The target is an anti-sigma factor antagonist from Streptomyces.

Target sequence: MAAEDAPEAEAAGTEHRGPHVVRVSGEMDLDHAGALRETLAAALARAPEGAEIIVDLRNSSFCDSAGLNTLLDARRQAVRTGHVLRLAAPSHQLLRLLELTGSGGSFPLDATVPG

Starting minibinder: SDKYVELYRKVLAYLKTLGGKPIKEGDLIDVMKMMAKAIGLSTDKVKEIVKDPDIPKIMLKHLKKIAKSEEEVDPELVQQLKDNTQILKEKIHE

Structure prediction before any mutation:
């Protein structure tokens, strides 16, 4: 069974939330870092030129150094490809981790998810 | 670096002496003292630092993975040990 490559572009009523928003749920830790990395890389690869990528963290309340390193790697990739990677609704715990690691200026932050 | 591989081996050996028992706060303090010593820092603040609830939350999960590792040296766990040691360094210098 061959996969159908249907370039079903977004419908006329396309919202900003498609390839511009990456929703993360659960923990950003060593066990989940690989999947997170792949998801962020795919979103950046699909992003239109000049698009900002928004990482929606409303449902992610824990991040350790492996999760943070994954976000920082994605930021570096975004810079290389001319995109901005933003964090929306980061948990208090993630904000503290950013401070503790000296990474507080690494990301533009939004208190709420745009759109 | 070689110092974090050496630290990893010391931490692994220490955790194996626990014989699979849960890692208690005192055990975490011992490991954090090993971490501080590995980078030439005083251990005087470690007991205070462990009282920050985010510290045990982050570090215990990692130590449990080290304790269960089947490899003598797991590069991902060594890297996370290095990262956690830098977090401890920042807390000591606060």
């Amino acid at each position: 069974m061959a996969a159908e490559d249907a370039p079903e572009a977004e419908a006329a009523g396309t919202e900003h939330r498609g390839p511009h928003v990456v929703r993360v749920s659960g923990e950003m830790d060593l066990d989940h870092a690989g999947a997170l990395r792949e998801t962020l890389a795919a979103a950046l690869a699909r992003a239109p030129e000049g698009a900002e990528i928004i990482v929606d963290l409303r449902n992610s309340s824990f991040c350790d150094s492996a999760g943070l390193n994954t976000l920082l790697d994605a930021r570096r990739q975004a810079v290389r490809t001319g995109h901005v990677l933003r964090l929306a609704a980061p948990s208090h715990q993630l904000l503290r981790l950013l401070e503790l690691t000296g990474s507080g200026g690494s990301f533009p932050l939004d208190a709420t998810v745009p759109g | 670096s070689d110092k974090y591989v050496e630290l990893y081996r010391k931490v692994l050996a220490y955790l194996k002496t626990l014989g699979g028992k849960p890692i208690k706060e005192g055990d975490l303090i011992d490991v954090m003292k090993m971490m501080a010593k590995a980078i030439g820092l005083s251990t005087d603040k470690v007991k205070e630092i462990v009282k920050d609830p985010d510290i045990p939350k982050i570090m215990l999960k990692h130590l449990k993975k080290i304790a269960k590792s089947e490899e003598e040296v797991d590069p991902e766990l060594v890297q996370q040990l290095k990262d956690n040691t830098q977090i401890l360094k920042e807390k000591i210098h606060e």

Nothing here is measured: every structure and outcome is a computed prediction.

## Trial 1

Problem: Imagine a binder that differs from the start, the first baseline, only by p.Ile87Ser in helix 5. The start has no reliable pose from which to read Ile87's contacts. How would the affinity compare?

Solution: Predicted affinity is lower, so the baseline stays. The variant cannot be placed reliably either, leaving no contacts to explain the result.

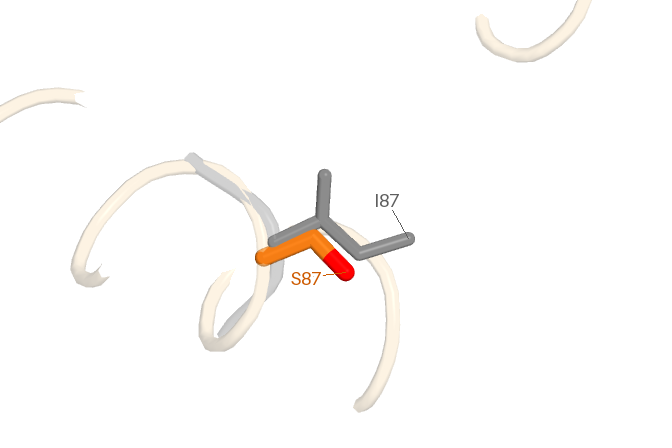
The site of p.Ile87Ser, with the old binder laid onto the new pose, the old side chain gray and the new orange; target residues, blue elsewhere, are too distant to draw. Each close-up shows one of several predicted models, with close polar atoms joined by dashes; the description keeps to bonds found in a majority of the models.

## Trial 2

Problem: The binder's Lys61 lies in helix 4 and Glu76 in helix 5, neither with assignable contacts. Does p.Lys61Arg + p.Glu76Ala make it stick better?

Solution: Yes, predicted binding improves, and this becomes the baseline. A credible pose appears, with Arg61 forming salt bridges to target Glu27 and Asp29 and resting on Phe62, while Ala76 meets target Leu30. Arginine plausibly suits an acidic, aromatic patch, and alanine suits a leucine better than glutamate does, but their contributions are not separated here.

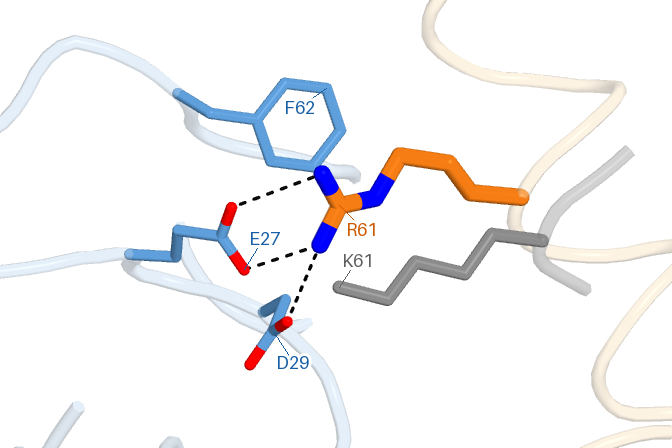
The p.Lys61Arg substitution beside target Glu27, Asp29 and Phe62.

## Trial 3

Problem: Asp52, in a binder loop, forms a salt bridge with target Arg96, and Ala76 touches target Leu30. Does p.Asp52Leu + p.Ala76Arg leave binding intact?

Solution: Yes, predicted binding is essentially untouched, and the baseline stays. Leu52 has no lasting partner, Arg76 still meets Leu30, and binder Lys91 is no longer near the like-charged Arg96. The salt bridge may be dispensable, or reduced repulsion may offset its loss.

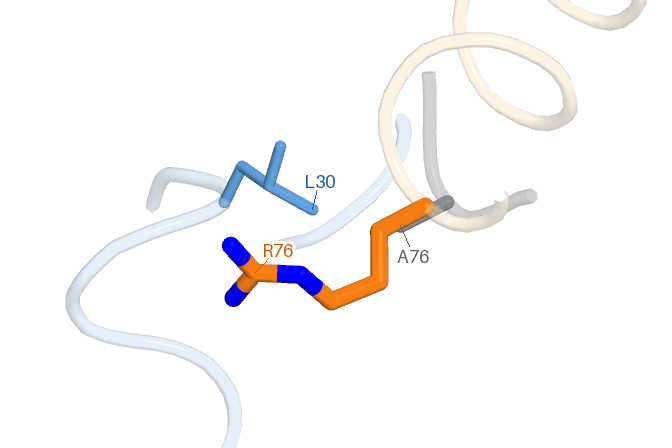
The p.Ala76Arg substitution beside target Leu30.

## Trial 4

Problem: Binder Arg61 engages target Glu27, Asp29 and Phe62. Does p.Arg61Pro disrupt the association?

Solution: Yes, the modelled association is severely disrupted, and Arg61 stays. No dependable pose remains. Proline removes the charge and probably also distorts helix 4, since it lacks a backbone hydrogen-bond donor.

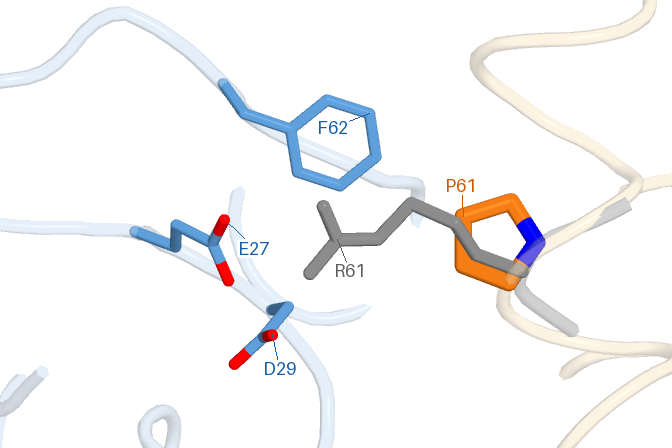
The p.Arg61Pro variant laid onto the earlier pose, with target Glu27, Asp29 and Phe62.

## Trial 5

Problem: Binder Asp52 pairs with target Arg96, while Asp83, in helix 5, hydrogen-bonds to target Ser65 and Asn69. How would affinity compare after p.Asp52Gln + p.Asp83Met?

Solution: Predicted affinity is far lower, and the baseline stands. The binder's placement becomes uncertain. Because trial 3 tolerates losing Asp52, suspicion falls on Met83, which cannot reproduce aspartate's hydrogen bonds, though neither substitution is tested alone.

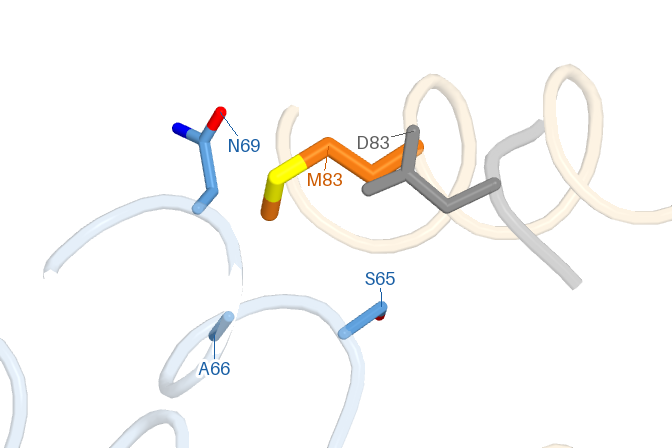
The p.Asp83Met substitution with target Ser65, Ala66 and Asn69.

## Trial 6

Problem: In binder helix 5, Leu77 lies against target Leu30, and Asp83 bonds to target Ser65 and Asn69. Does p.Leu77Phe + p.Asp83Val strengthen binding?

Solution: No, computed binding is much worse, and neither substitution is kept. There is no trustworthy pose to inspect. Valine's side chain cannot hydrogen-bond and is poorly suited to helices, but the bulkier Phe77 could also contribute.

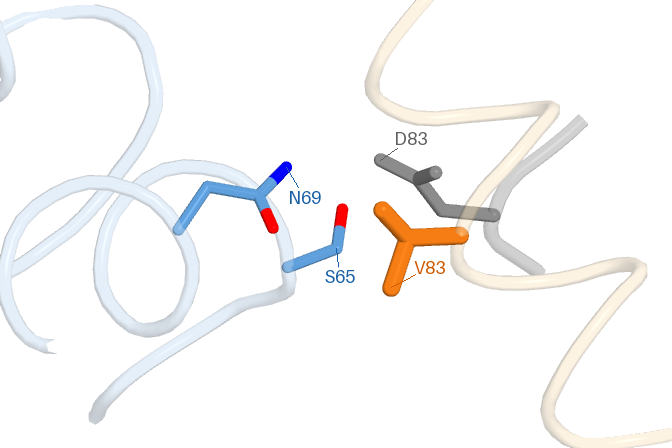
The p.Asp83Val substitution with target Ser65 and Asn69.

## Trial 7

Problem: Ile58, in binder helix 4, rests on target Phe62, and Glu90, in helix 5, only grazes target Leu100. Does p.Ile58Val + p.Glu90Arg preserve binding?

Solution: Yes, and predicted binding improves greatly, making this the baseline. Arg90 settles against target Thr101, while Val58 just brushes target Phe62, Cys63, Asp64, Gln93 and Leu97. Binder Lys65 loses its packing with target Leu30. Arginine's reach and charge may suit this region near target Glu99, or the smaller valine may ease the fit; neither can take sole credit.

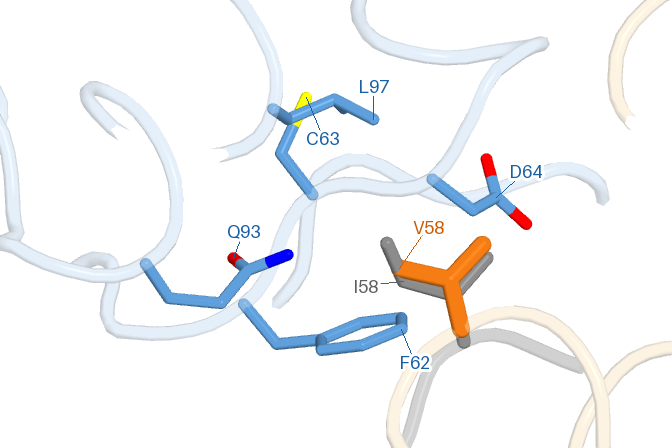
The p.Ile58Val substitution among target Phe62, Cys63, Asp64, Gln93 and Leu97.

## Trial 8

Problem: Lys57, in binder helix 4, leans on target Phe62. Does p.Lys57Glu disrupt the association?

Solution: Yes, the predicted association weakens, so Lys57 stays. Glu57 still touches Phe62, and binder Val58 now packs there too, so lost contacts do not explain the result. A negative charge may be unwelcome near the target's acidic loops.

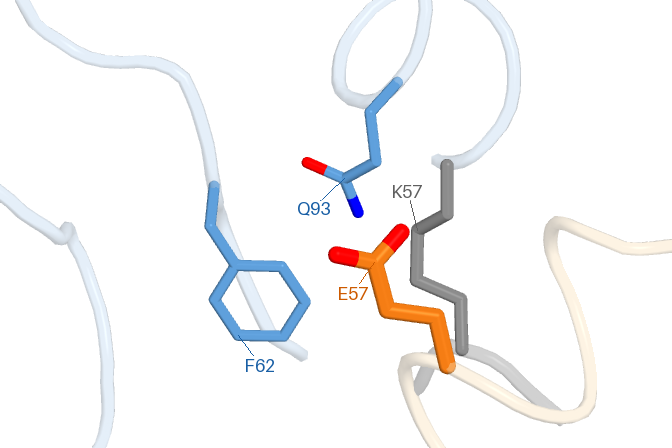
The p.Lys57Glu substitution with target Phe62 and Gln93.

## Trial 9

Problem: Binder Asp52 pairs with target Arg96, and binder Arg90 contacts target Thr101. How would a version carrying p.Asp52Ala + p.Arg90Glu compare in affinity?

Solution: Its computed affinity is much lower, and the baseline holds. Ala52 has no stable contact, and Glu90 lies on target Leu100. Binder Ile87 shifts from target Leu100 to Leu97, and binder Val58 closes on target Phe62. Trials 3 and 7 suggest that the charge reversal at 90 matters more, without isolating it.

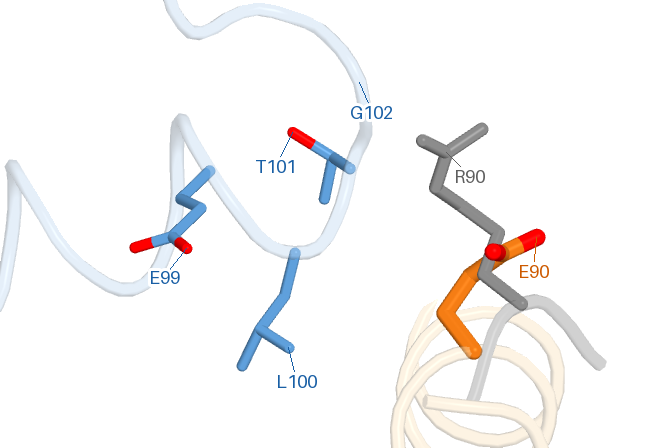
The p.Arg90Glu substitution with target Glu99, Leu100, Thr101 and Gly102.

## Trial 10

Problem: Binder Ile87 sits against target Leu100 and Thr101, sharing the latter with binder Arg90. Does p.Ile87Leu + p.Arg90Asn give a tighter hold?

Solution: No, predicted binding is far worse, and both are discarded. Leu87 meets target Leu97 and Leu100, and Asn90 hydrogen-bonds to the Leu100 backbone. Binder Asp54 and Val58 gain packing with target Gln93 and Phe62, respectively. Both substituted positions give up Thr101, a loss that may outweigh these additions.

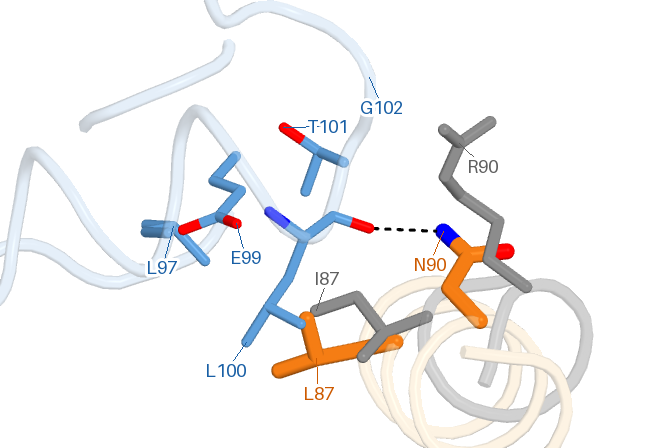
The p.Ile87Leu + p.Arg90Asn pair with target Leu97, Glu99, Leu100, Thr101 and Gly102.

## Trial 11

Problem: Lys65, in binder helix 4, forms a salt bridge with target Asp31. Does p.Lys65His leave binding intact?

Solution: No, it impairs predicted binding, so Lys65 remains. His65 touches and hydrogen-bonds to Asp31, and binder Arg61 regains a salt bridge to target Asp29 that the current baseline lacks. Shorter and mostly neutral, histidine is probably a poorer partner for aspartate.

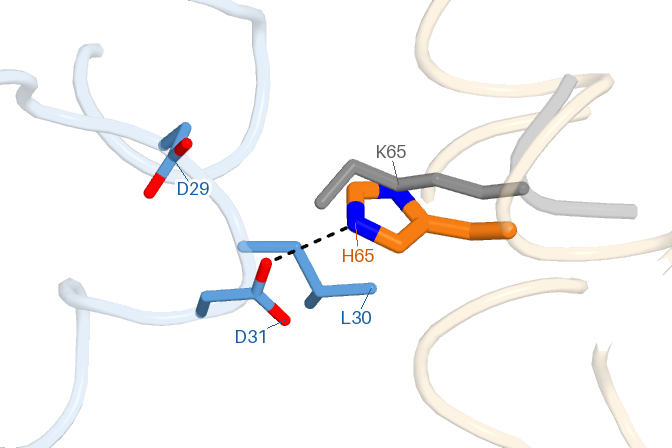
The p.Lys65His substitution with target Asp29, Leu30 and Asp31.

## Trial 12

Problem: Binder Lys57 contacts target Phe62, and binder Asp83 bonds to target Ser65 and Asn69. Does p.Lys57Ile + p.Asp83His disrupt the association?

Solution: Yes, the predicted disruption is large, and the baseline is unchanged. The variant has no convincing pose. Histidine may fit badly where the small aspartate sits, although losing Lys57's charge could also matter.

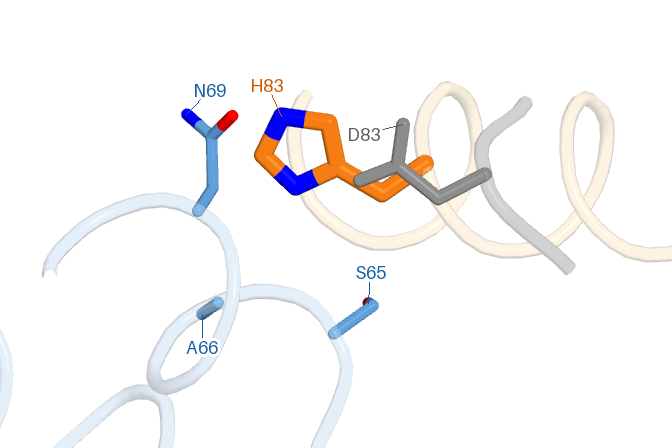
The p.Asp83His substitution with target Ser65, Ala66 and Asn69.

## Trial 13

Problem: Imagine changing only binder Asp83, the partner of target Ser65 and Asn69, through p.Asp83Pro. How would affinity compare?

Solution: Expected affinity is far lower, and Asp83 is retained. The binder cannot be positioned with confidence. Lost hydrogen bonds would fit every replacement tried here, but proline may also break helix 5, so even this single substitution leaves the cause uncertain.

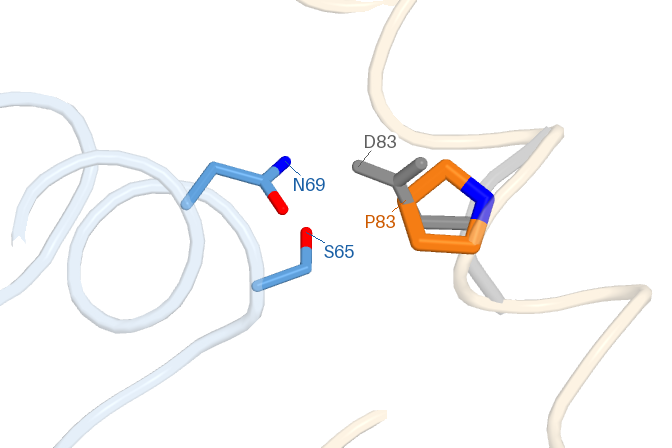
The p.Asp83Pro variant laid onto the earlier pose, with target Ser65 and Asn69.

## Trial 14

Problem: Glu71, in a binder loop, has no persistent target contact. Gln80, in helix 5, touches target Leu30 and hydrogen-bonds to target Asp64 and Ser65. Does p.Glu71Asp + p.Gln80Leu make the binder stick better?

Solution: No, modelled binding is much worse, and the baseline stays. Asp71 remains unengaged, while Leu80 packs against target Leu30 and Ala66 without hydrogen bonds. Leaving Asp64 and Ser65 without glutamine's amide is the likelier cause, though an effect of Asp71 is not excluded.

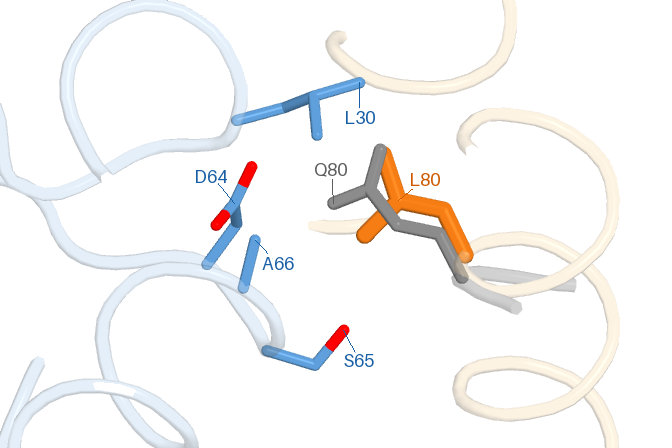
The p.Gln80Leu substitution with target Leu30, Asp64, Ser65 and Ala66.

## Trial 15

Problem: In this baseline, binder Arg61 pairs with target Glu27 and lies against target Phe62. Does p.Arg61Lys preserve binding?

Solution: No, it greatly impairs predicted binding, and Arg61 is kept. Lys61 forms salt bridges to target Glu27 and Asp29 but loses Phe62, while binder Val58 gains packing with target Leu97. Charge alone seems insufficient: arginine's flat guanidinium group probably suits the aromatic ring. This also supports a role for Arg61 in trial 2.

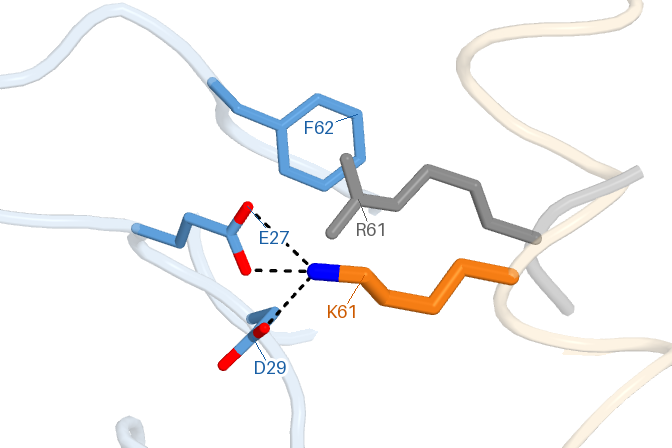
The p.Arg61Lys substitution with target Glu27, Asp29 and Phe62.

## Trial 16

Problem: Lys91, in binder helix 5, rests on target Leu100 near the like-charged target Arg96. Does p.Lys91Ala disrupt the association?

Solution: No, association is predicted to improve, and this becomes the baseline. Ala91 only skims Leu100. Binder Asp54 trades its salt bridge with Arg96 for a hydrogen bond to target His92 and packing with target Gln93, and binder Val58 settles on target Phe62. Relief of charge repulsion plausibly outweighs the reduced contact.

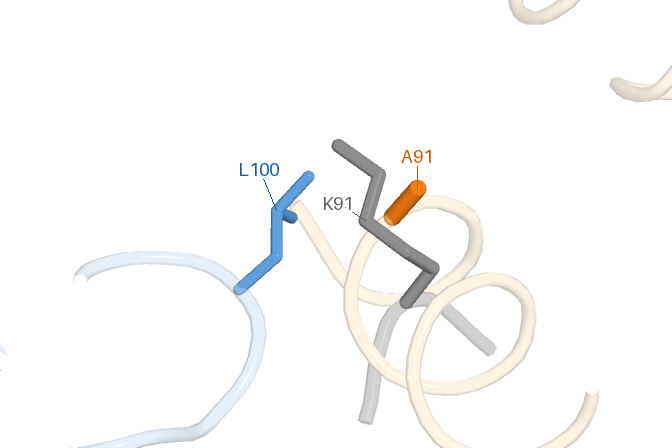
The p.Lys91Ala substitution beside target Leu100.

## What the predictions favor

The best design overall comes from trial 16 and carries p.Ile58Val + p.Lys61Arg + p.Glu76Ala + p.Glu90Arg + p.Lys91Ala. It is predicted to bind far better than the start, with a confidently modelled interface.

Final sequence: SDKYVELYRKVLAYLKTLGGKPIKEGDLIDVMKMMAKAIGLSTDKVKEIVKDPDIPKVMLRHLKKIAKSEEEVDPALVQQLKDNTQILKRAIHE

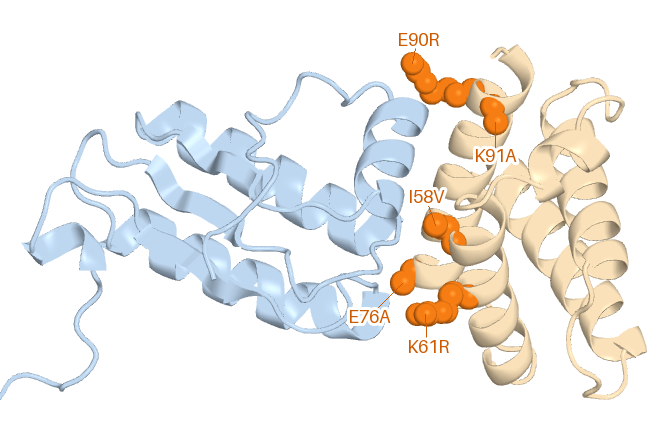
The whole final complex, with the target pale blue, the binder pale orange and side chains that differ from the start as orange spheres.

On binder helix 4, the predictions favor positive residues facing the target's acids: arginine at 61, spanning target Glu27 and Phe62, and lysine at 65, paired with target Asp31. Lysine is also preferred to glutamate at 57. The binder's hydrophobic Ile55 and Val58 lie against target Leu100 and Phe62, respectively.

On helix 5, they favor a polar center, with Gln80 bonding to target Asp64 and Ser65 and Asp83 to Ser65. Packing flanks it: Ala76 on target Leu30, Ile87 on target Leu97, Leu100 and Thr101, and the long Arg90 on Leu100 and Thr101. Near target Arg96, a small neutral residue is preferred to lysine at binder position 91. Binder Asp52 and Glu94 form salt bridges with that arginine, although positions 52 and 76 tolerate a joint change and 94 is untested.

The predictions argue against proline at binder positions 61 and 83, lysine at 61 and histidine at 65. Less directly, through paired substitutions, they argue against hydrophobic residues at 80 and 83 and against giving up contact with target Thr101.